# Exploring a nanobody interface with a carrier domain-containing protein

The target is a carrier domain-containing protein, possibly a single domain of it: MERNEVLEQLQGIFRSVLNEPELQLNFDMSTNDIDNWDSITNMTIISEIESRYGIHFKMRDIIKSKNVGDMCDVIIRNS

The starting nanobody, numbered sequentially along its chain: QLQLQESGPGLVKPSETLSLTCTVSGGSIIDILYSWGWIRQPPGKGLEWIGHIDFIVKTKYNPSLENRVTISVDTSKNQFSLKLSSVTAADTAVYYCARDGGRRRYPLGFDYRGQGTLVTVSS

All structures and outcomes here are computed, and none has been confirmed by experiment.

## 1. V57H

The binder's Val57, in CDR2, hydrogen-bonds through its backbone to target Asn32. What does V57H do to predicted affinity?

It lowers it, and the candidate has no reliable binding pose. Histidine may be too bulky for this position.

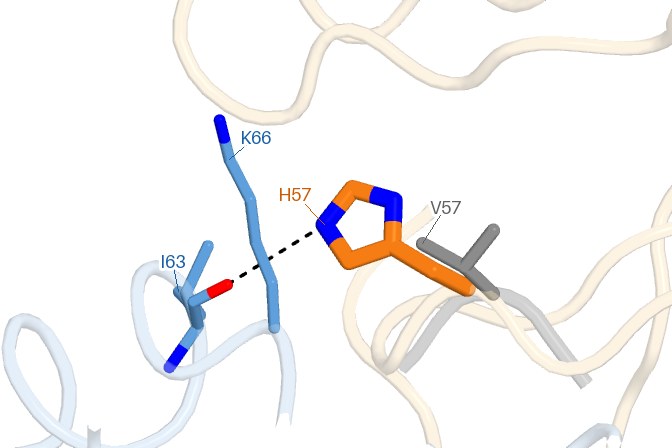
V57H with target Ile63 and Lys66, showing the old side chain in gray, the new one in orange and target residues in blue. Each close-up shows one of several predicted models, with close polar atoms joined by dashes; some don't hold up in repeat predictions, and the text doesn't count them.

## 2. D54N

Binder Asp54, also in CDR2, only grazes target Asp38 and Ser39. True or false: D54N changes predicted binding very little.

False: modelled binding deteriorates, and the pose becomes uncertain. Asparagine is nearly the same size, which suggests that aspartate's charge or hydrogen-bond acceptors matter.

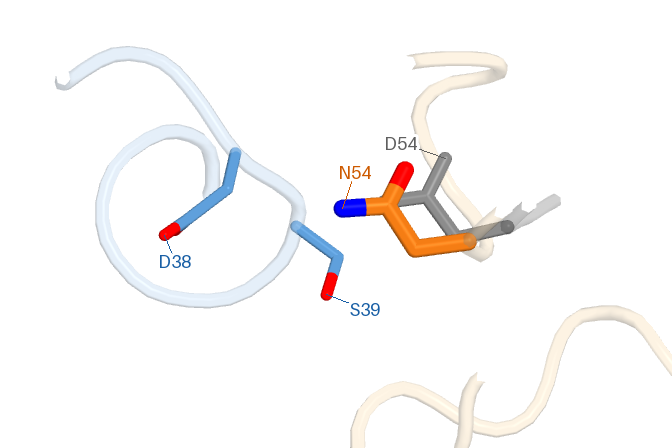
D54N laid onto the parent's pose, with target Asp38 and Ser39.

## 3. D54K/F55E/I56L

Next to Asp54, the binder's Phe55 rests against target Ile63, while its Ile56 meets target Thr31, Asp38, Ser39 and Asn42. Does D54K/F55E/I56L reduce predicted binding?

Yes, and no dependable pose emerges. The charge reversal, the lost aromatic ring and the shifted branch could each contribute.

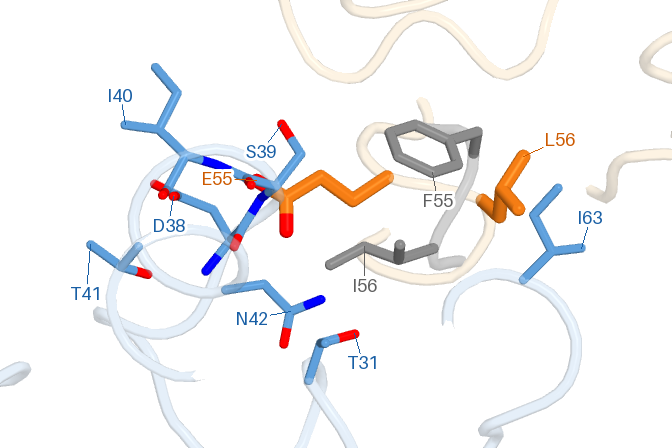
I56L and F55E laid onto the parent's pose, with target residues including Asp38, Ser39, Asn42 and Ile63.

## 4. V57G

Binder Val57 bonds to target Asn32 through its backbone, and glycine would leave only that backbone. What does V57G do to predicted affinity?

It raises it greatly, and this candidate becomes the parent sequence. The Asn32 bond remains, binder Ile32 and Asp54 settle against target Ser39, and Asp54 gains a hydrogen bond to it. Glycine's small size or flexibility probably lets the loop seat more closely.

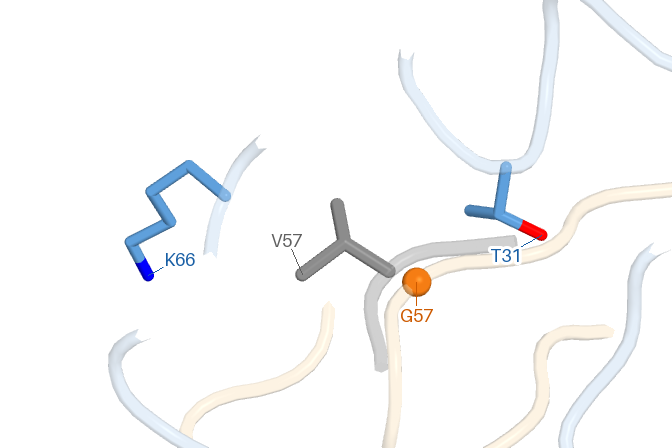
V57G with target Thr31 and Lys66.

## 5. K58N

The binder's Lys58, in CDR2, hydrogen-bonds to the backbone of target Thr31, Ile34 and Asp35, and also touches Asn32, Trp37 and Asp38. True or false: K58N makes little difference to predicted binding.

False: it is expected to weaken binding sharply. The nanobody can no longer be placed reliably. Asparagine likely lacks the reach and positive charge that suit lysine to this cluster of backbone oxygens.

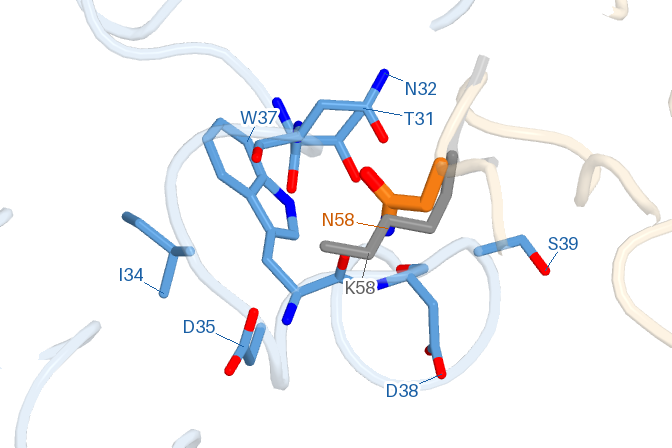
K58N laid onto the parent's pose, with target residues including Thr31, Ile34, Asp35 and Trp37.

## 6. G102V

Binder Gly102, in CDR3, has no consistent contact with the target. Does G102V reduce predicted binding?

No, it increases it, and the replacement joins the parent sequence. Val102 lies against target Asp38 and Ile40. A compact hydrophobic side chain plausibly covers surface that glycine leaves exposed, especially on Ile40.

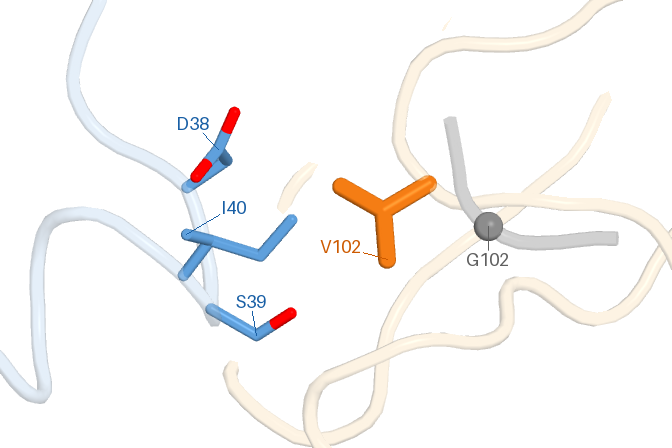
G102V with target Asp38, Ser39 and Ile40.

## 7. D100N/R103H/Y106D

In the binder's CDR3, Arg103 forms a salt bridge with target Asp38 and leans on target Ile40. Binder Asp100 and Tyr106 make no lasting target contacts. What does D100N/R103H/Y106D do to modelled affinity?

It raises it, and all three replacements are carried forward. His103 hydrogen-bonds to Asp38 and still touches Ile40, while Asn100 and Asp106 stay out of steady contact. Binder Lys58 gains contact with target Asp35 but loses a bond to the backbone of target Trp37. These shifts do not clearly explain the gain, and no single replacement can take the credit.

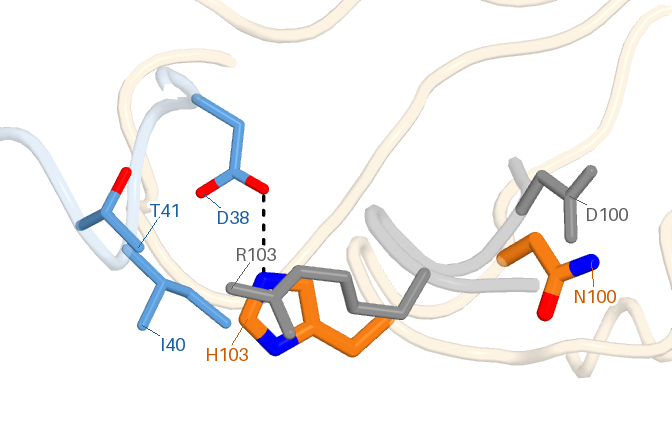
R103H and D100N with target Asp38, Ile40 and Thr41.

## 8. I56N/K58V/T59N

Binder Ile56 sits against target Asp38, Ser39 and Asn42. The binder's Lys58 engages the target backbone around Ile34, and its Thr59 hydrogen-bonds to target Asn32. True or false: I56N/K58V/T59N leaves predicted binding much as it is.

False: computed binding falls steeply, with no trustworthy pose. Losing lysine could be enough, given K58N, so the cost of the other replacements is unknown.

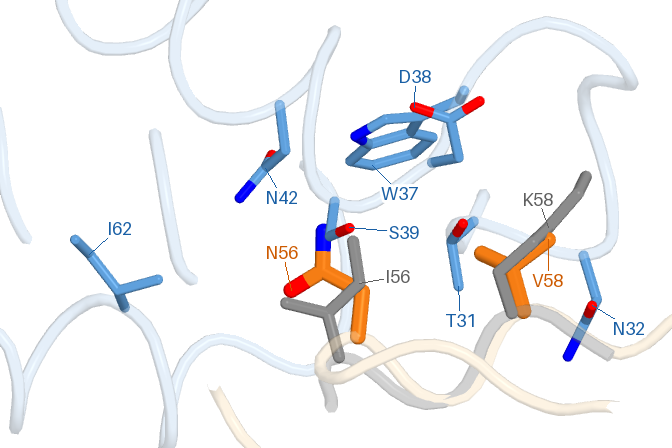
K58V and I56N laid onto the parent's pose, with target residues including Thr31, Trp37, Asp38 and Asn42.

## 9. G57A

Binder Gly57 makes a backbone hydrogen bond to target Asn32. Does adding a methyl group with G57A reduce predicted binding?

No, it holds about level, and the parent sequence keeps glycine. The Asn32 bond survives, and binder Phe55 picks up target Ile63. Binder Lys58 trades some contact with target Asp35 for a bond to the backbone of target Trp37. There seems to be room for a methyl group where valine and histidine fit poorly.

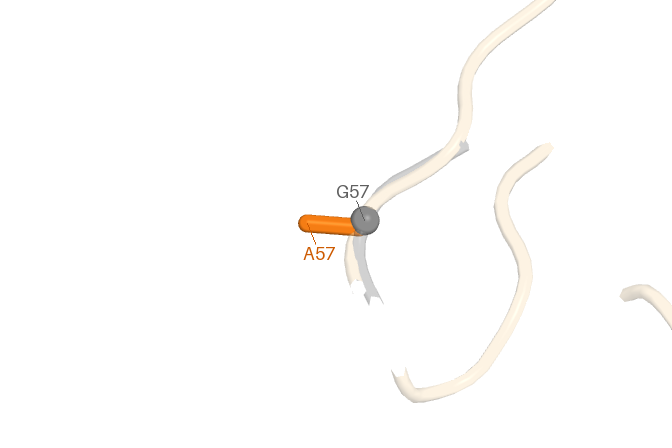
G57A, with no target residue close enough to be drawn.

## 10. H103F

The binder's His103 hydrogen-bonds to target Asp38 and touches target Ile40. What does H103F do to predicted affinity?

It lowers it substantially. Phe103 keeps the Ile40 contact, but its ring cannot hydrogen-bond to Asp38. Although binder Lys58 gains a bond to the backbone of target Trp37, depriving the target's carboxylate of a polar partner probably costs much more.

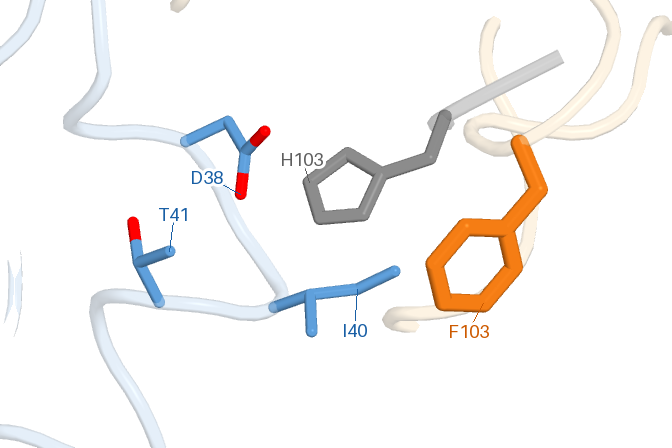
H103F with target Asp38, Ile40 and Thr41.

## 11. K58R

Binder Lys58 donates hydrogen bonds to the backbone of target Thr31, Ile34 and Asp35. True or false: K58R, which keeps the positive charge, hardly changes predicted binding.

False: modelled binding is much weaker. Arg58 still bonds to Thr31 and Ile34, but swaps the Asp35 backbone bond for a salt bridge and fits less snugly. Binder Ile30 also loses contact with target Met59, and binder Asp54 loses a hydrogen bond to target Ser39. Arginine's broad, flat tip may push the interface out of alignment.

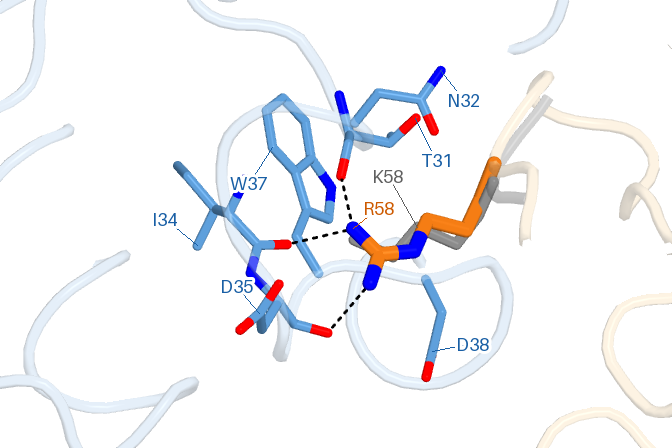
K58R with target Thr31, Asn32, Ile34, Asp35, Trp37 and Asp38.

## 12. F55L/G57H/V102F

In the parent sequence, Phe55 touches target Ser39 and Ile62, Gly57 bonds to target Asn32, and Val102 meets target Asp38 and Ile40. Does F55L/G57H/V102F reduce predicted binding?

Yes, by a wide margin. Leu55 merely brushes target Ile63, His57 bonds to that residue's backbone instead of Asn32, and Phe102 keeps only Ile40. Binder Ile32 and Asp54 also lose interactions with Ser39. Histidine is a plausible culprit, given V57H, but the replacements cannot be separated here.

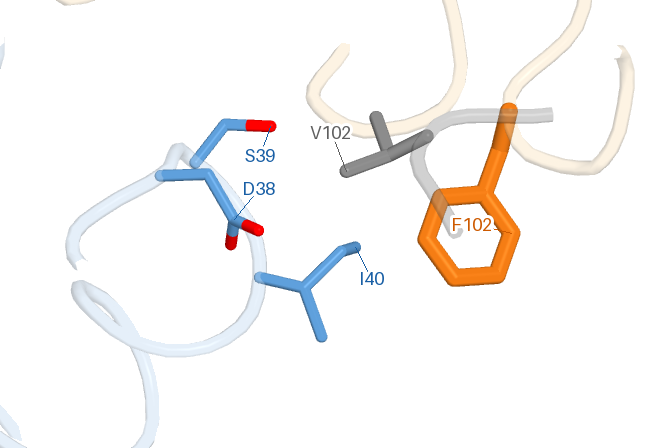
V102F with target Asp38, Ser39 and Ile40.

## 13. I56F

Binder Ile56 nestles among target Asp38, Ser39 and Asn42. What does I56F do to computed affinity?

It cuts it heavily, leaving no convincing pose. Both side chains are hydrophobic, so the likely problem is shape: a rigid ring may not fit the space that isoleucine fills.

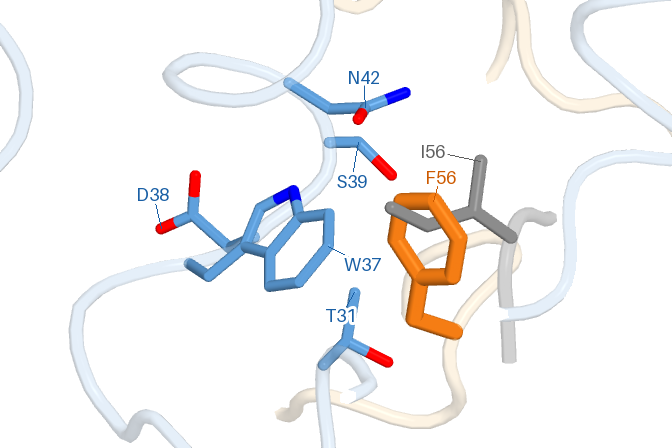
I56F with target Thr31, Trp37, Asp38, Ser39 and Asn42.

## 14. L33G/I56L/H103R

Binder Leu33, in CDR1, just skims target Ile40. The binder's Ile56 lies by target Asp38, Ser39 and Asn42, and its His103 bonds to Asp38. True or false: L33G/I56L/H103R has little effect on predicted binding.

False: the predicted loss is large. Gly33 gains a backbone hydrogen bond to Ser39, Leu56 exchanges Asp38 for target Thr31, and Arg103 forms a salt bridge with Asp38. Meanwhile, binder Ile32 and Asp54 lose their hydrogen bonds to Ser39. That disruption may explain the result, though it cannot be assigned to one replacement.

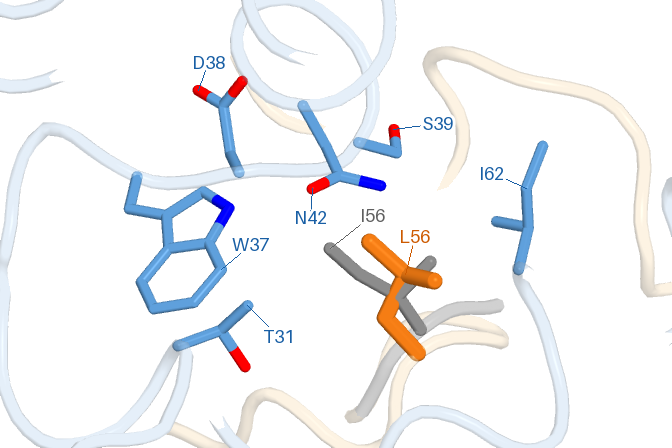
I56L with target residues including Thr31, Asp38, Ser39 and Asn42.

## 15. F55K

The binder's Phe55 lies against target Ser39 and Ile62. Does F55K reduce predicted binding?

Yes, severely, and the binding pose is unresolved. Lysine removes a broad nonpolar ring and brings a charge near Ile62, probably a poor match for that hydrophobic surface.

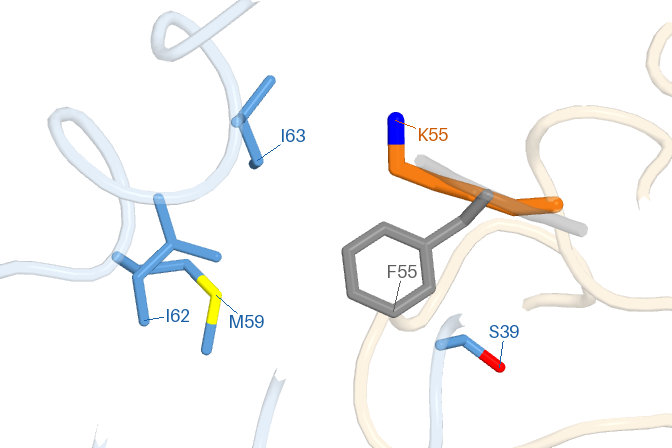
F55K with target Ser39, Met59, Ile62 and Ile63.

## 16. I30T/I32L/F55R

In the binder's CDR1, Ile30 contacts target Met59 and Ile63, while Ile32 touches target Met43 and bonds through its backbone to target Ser39. Binder Phe55 covers Ser39 and target Ile62. What does I30T/I32L/F55R do to predicted affinity?

It lowers it drastically, and no reliable pose remains. Threonine and arginine bring polarity to a largely nonpolar patch. That reading agrees with F55K, although leucine's different shape could also contribute.

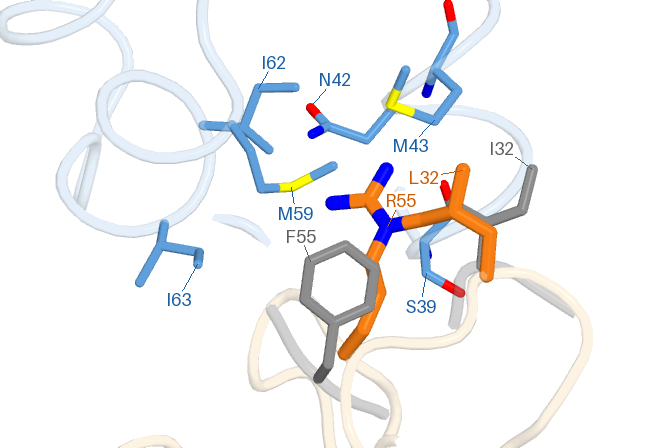
I32L and F55R laid onto the parent's pose, with target residues including Ser39, Met43, Met59 and Ile62.

## 17. I32L/D54N/H103W

Binder Ile32 and Asp54 both hydrogen-bond to target Ser39, and binder His103 to target Asp38. True or false: I32L/D54N/H103W barely alters predicted binding.

False: modelled binding deteriorates greatly. With no dependable pose, contacts cannot reveal the cause. D54N is unfavorable alone in the starting design, and bulky tryptophan may add to the trouble.

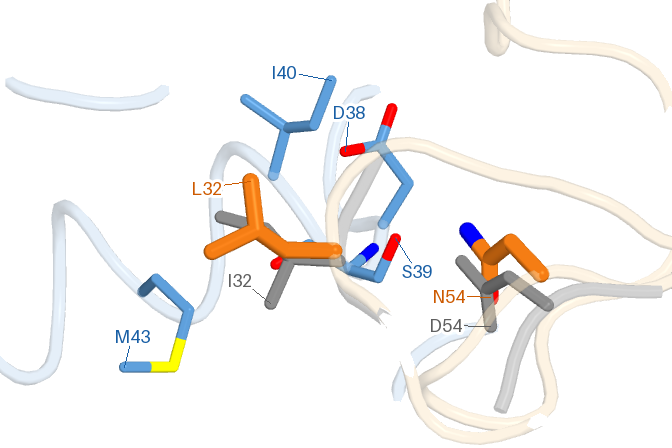
I32L and D54N laid onto the parent's pose, with target Asp38, Ser39, Ile40 and Met43.

## 18. I30V

Binder Ile30 rests on target Met59 and Ile63. Does trimming it with I30V reduce predicted binding?

No, it stays about the same, and the parent sequence is unchanged. Val30 reaches both target residues, though binder Lys58 loses some contact with target Asp35. A slightly smaller branched hydrophobic side chain appears sufficient.

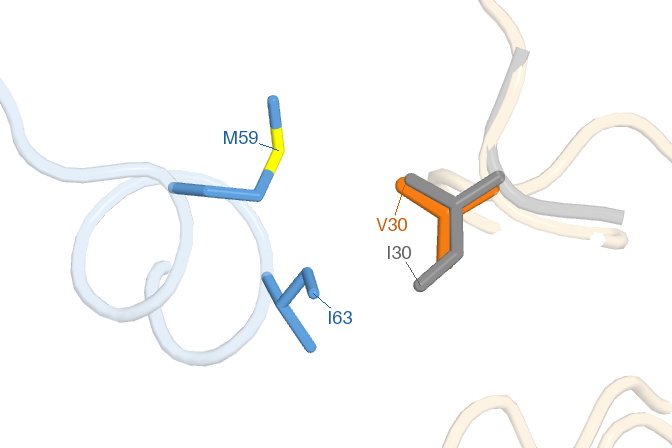
I30V with target Met59 and Ile63.

## What this target wants from a binder

The best design is candidate 7, which carries V57G/D100N/G102V/R103H/Y106D. It has a confidently modelled interface and is predicted to bind far better than the start.

Its sequence: QLQLQESGPGLVKPSETLSLTCTVSGGSIIDILYSWGWIRQPPGKGLEWIGHIDFIGKTKYNPSLENRVTISVDTSKNQFSLKLSSVTAADTAVYYCARNGVHRRDPLGFDYRGQGTLVTVSS

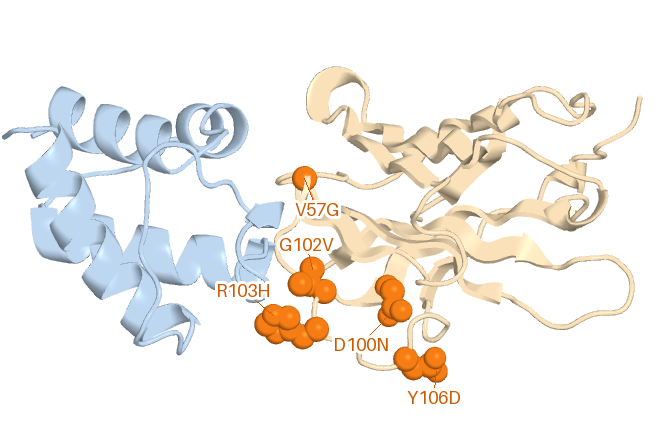
The final complex, with the target in pale blue, the binder in pale orange and side chains that differ from the start as orange spheres.

The predictions favor a closely fitted CDR2. Binder Lys58 reaches the backbone of target Thr31, Ile34 and Asp35, and neither asparagine nor arginine substitutes for it. Binder position 57 does best as glycine or alanine, bonding alongside Thr59 to target Asn32. Around target Ser39, the favored arrangement has hydrogen bonds from binder Asp54 and the backbone of binder Ile32, with isoleucine rather than phenylalanine at position 56.

They also favor nonpolar cover for target Met59, Ile62 and Ile63, supplied by binder Phe55 and either isoleucine or valine at position 30. Over target Asp38 and Ile40, they prefer valine to glycine at binder position 102, and a hydrogen-bonding residue such as histidine at 103.

The changes to avoid in the binder, on these predictions, are added bulk at positions 56 and 57, charge at 55, a purely nonpolar ring at 103, and the loss of Asp54 or Lys58, even to a close chemical relative.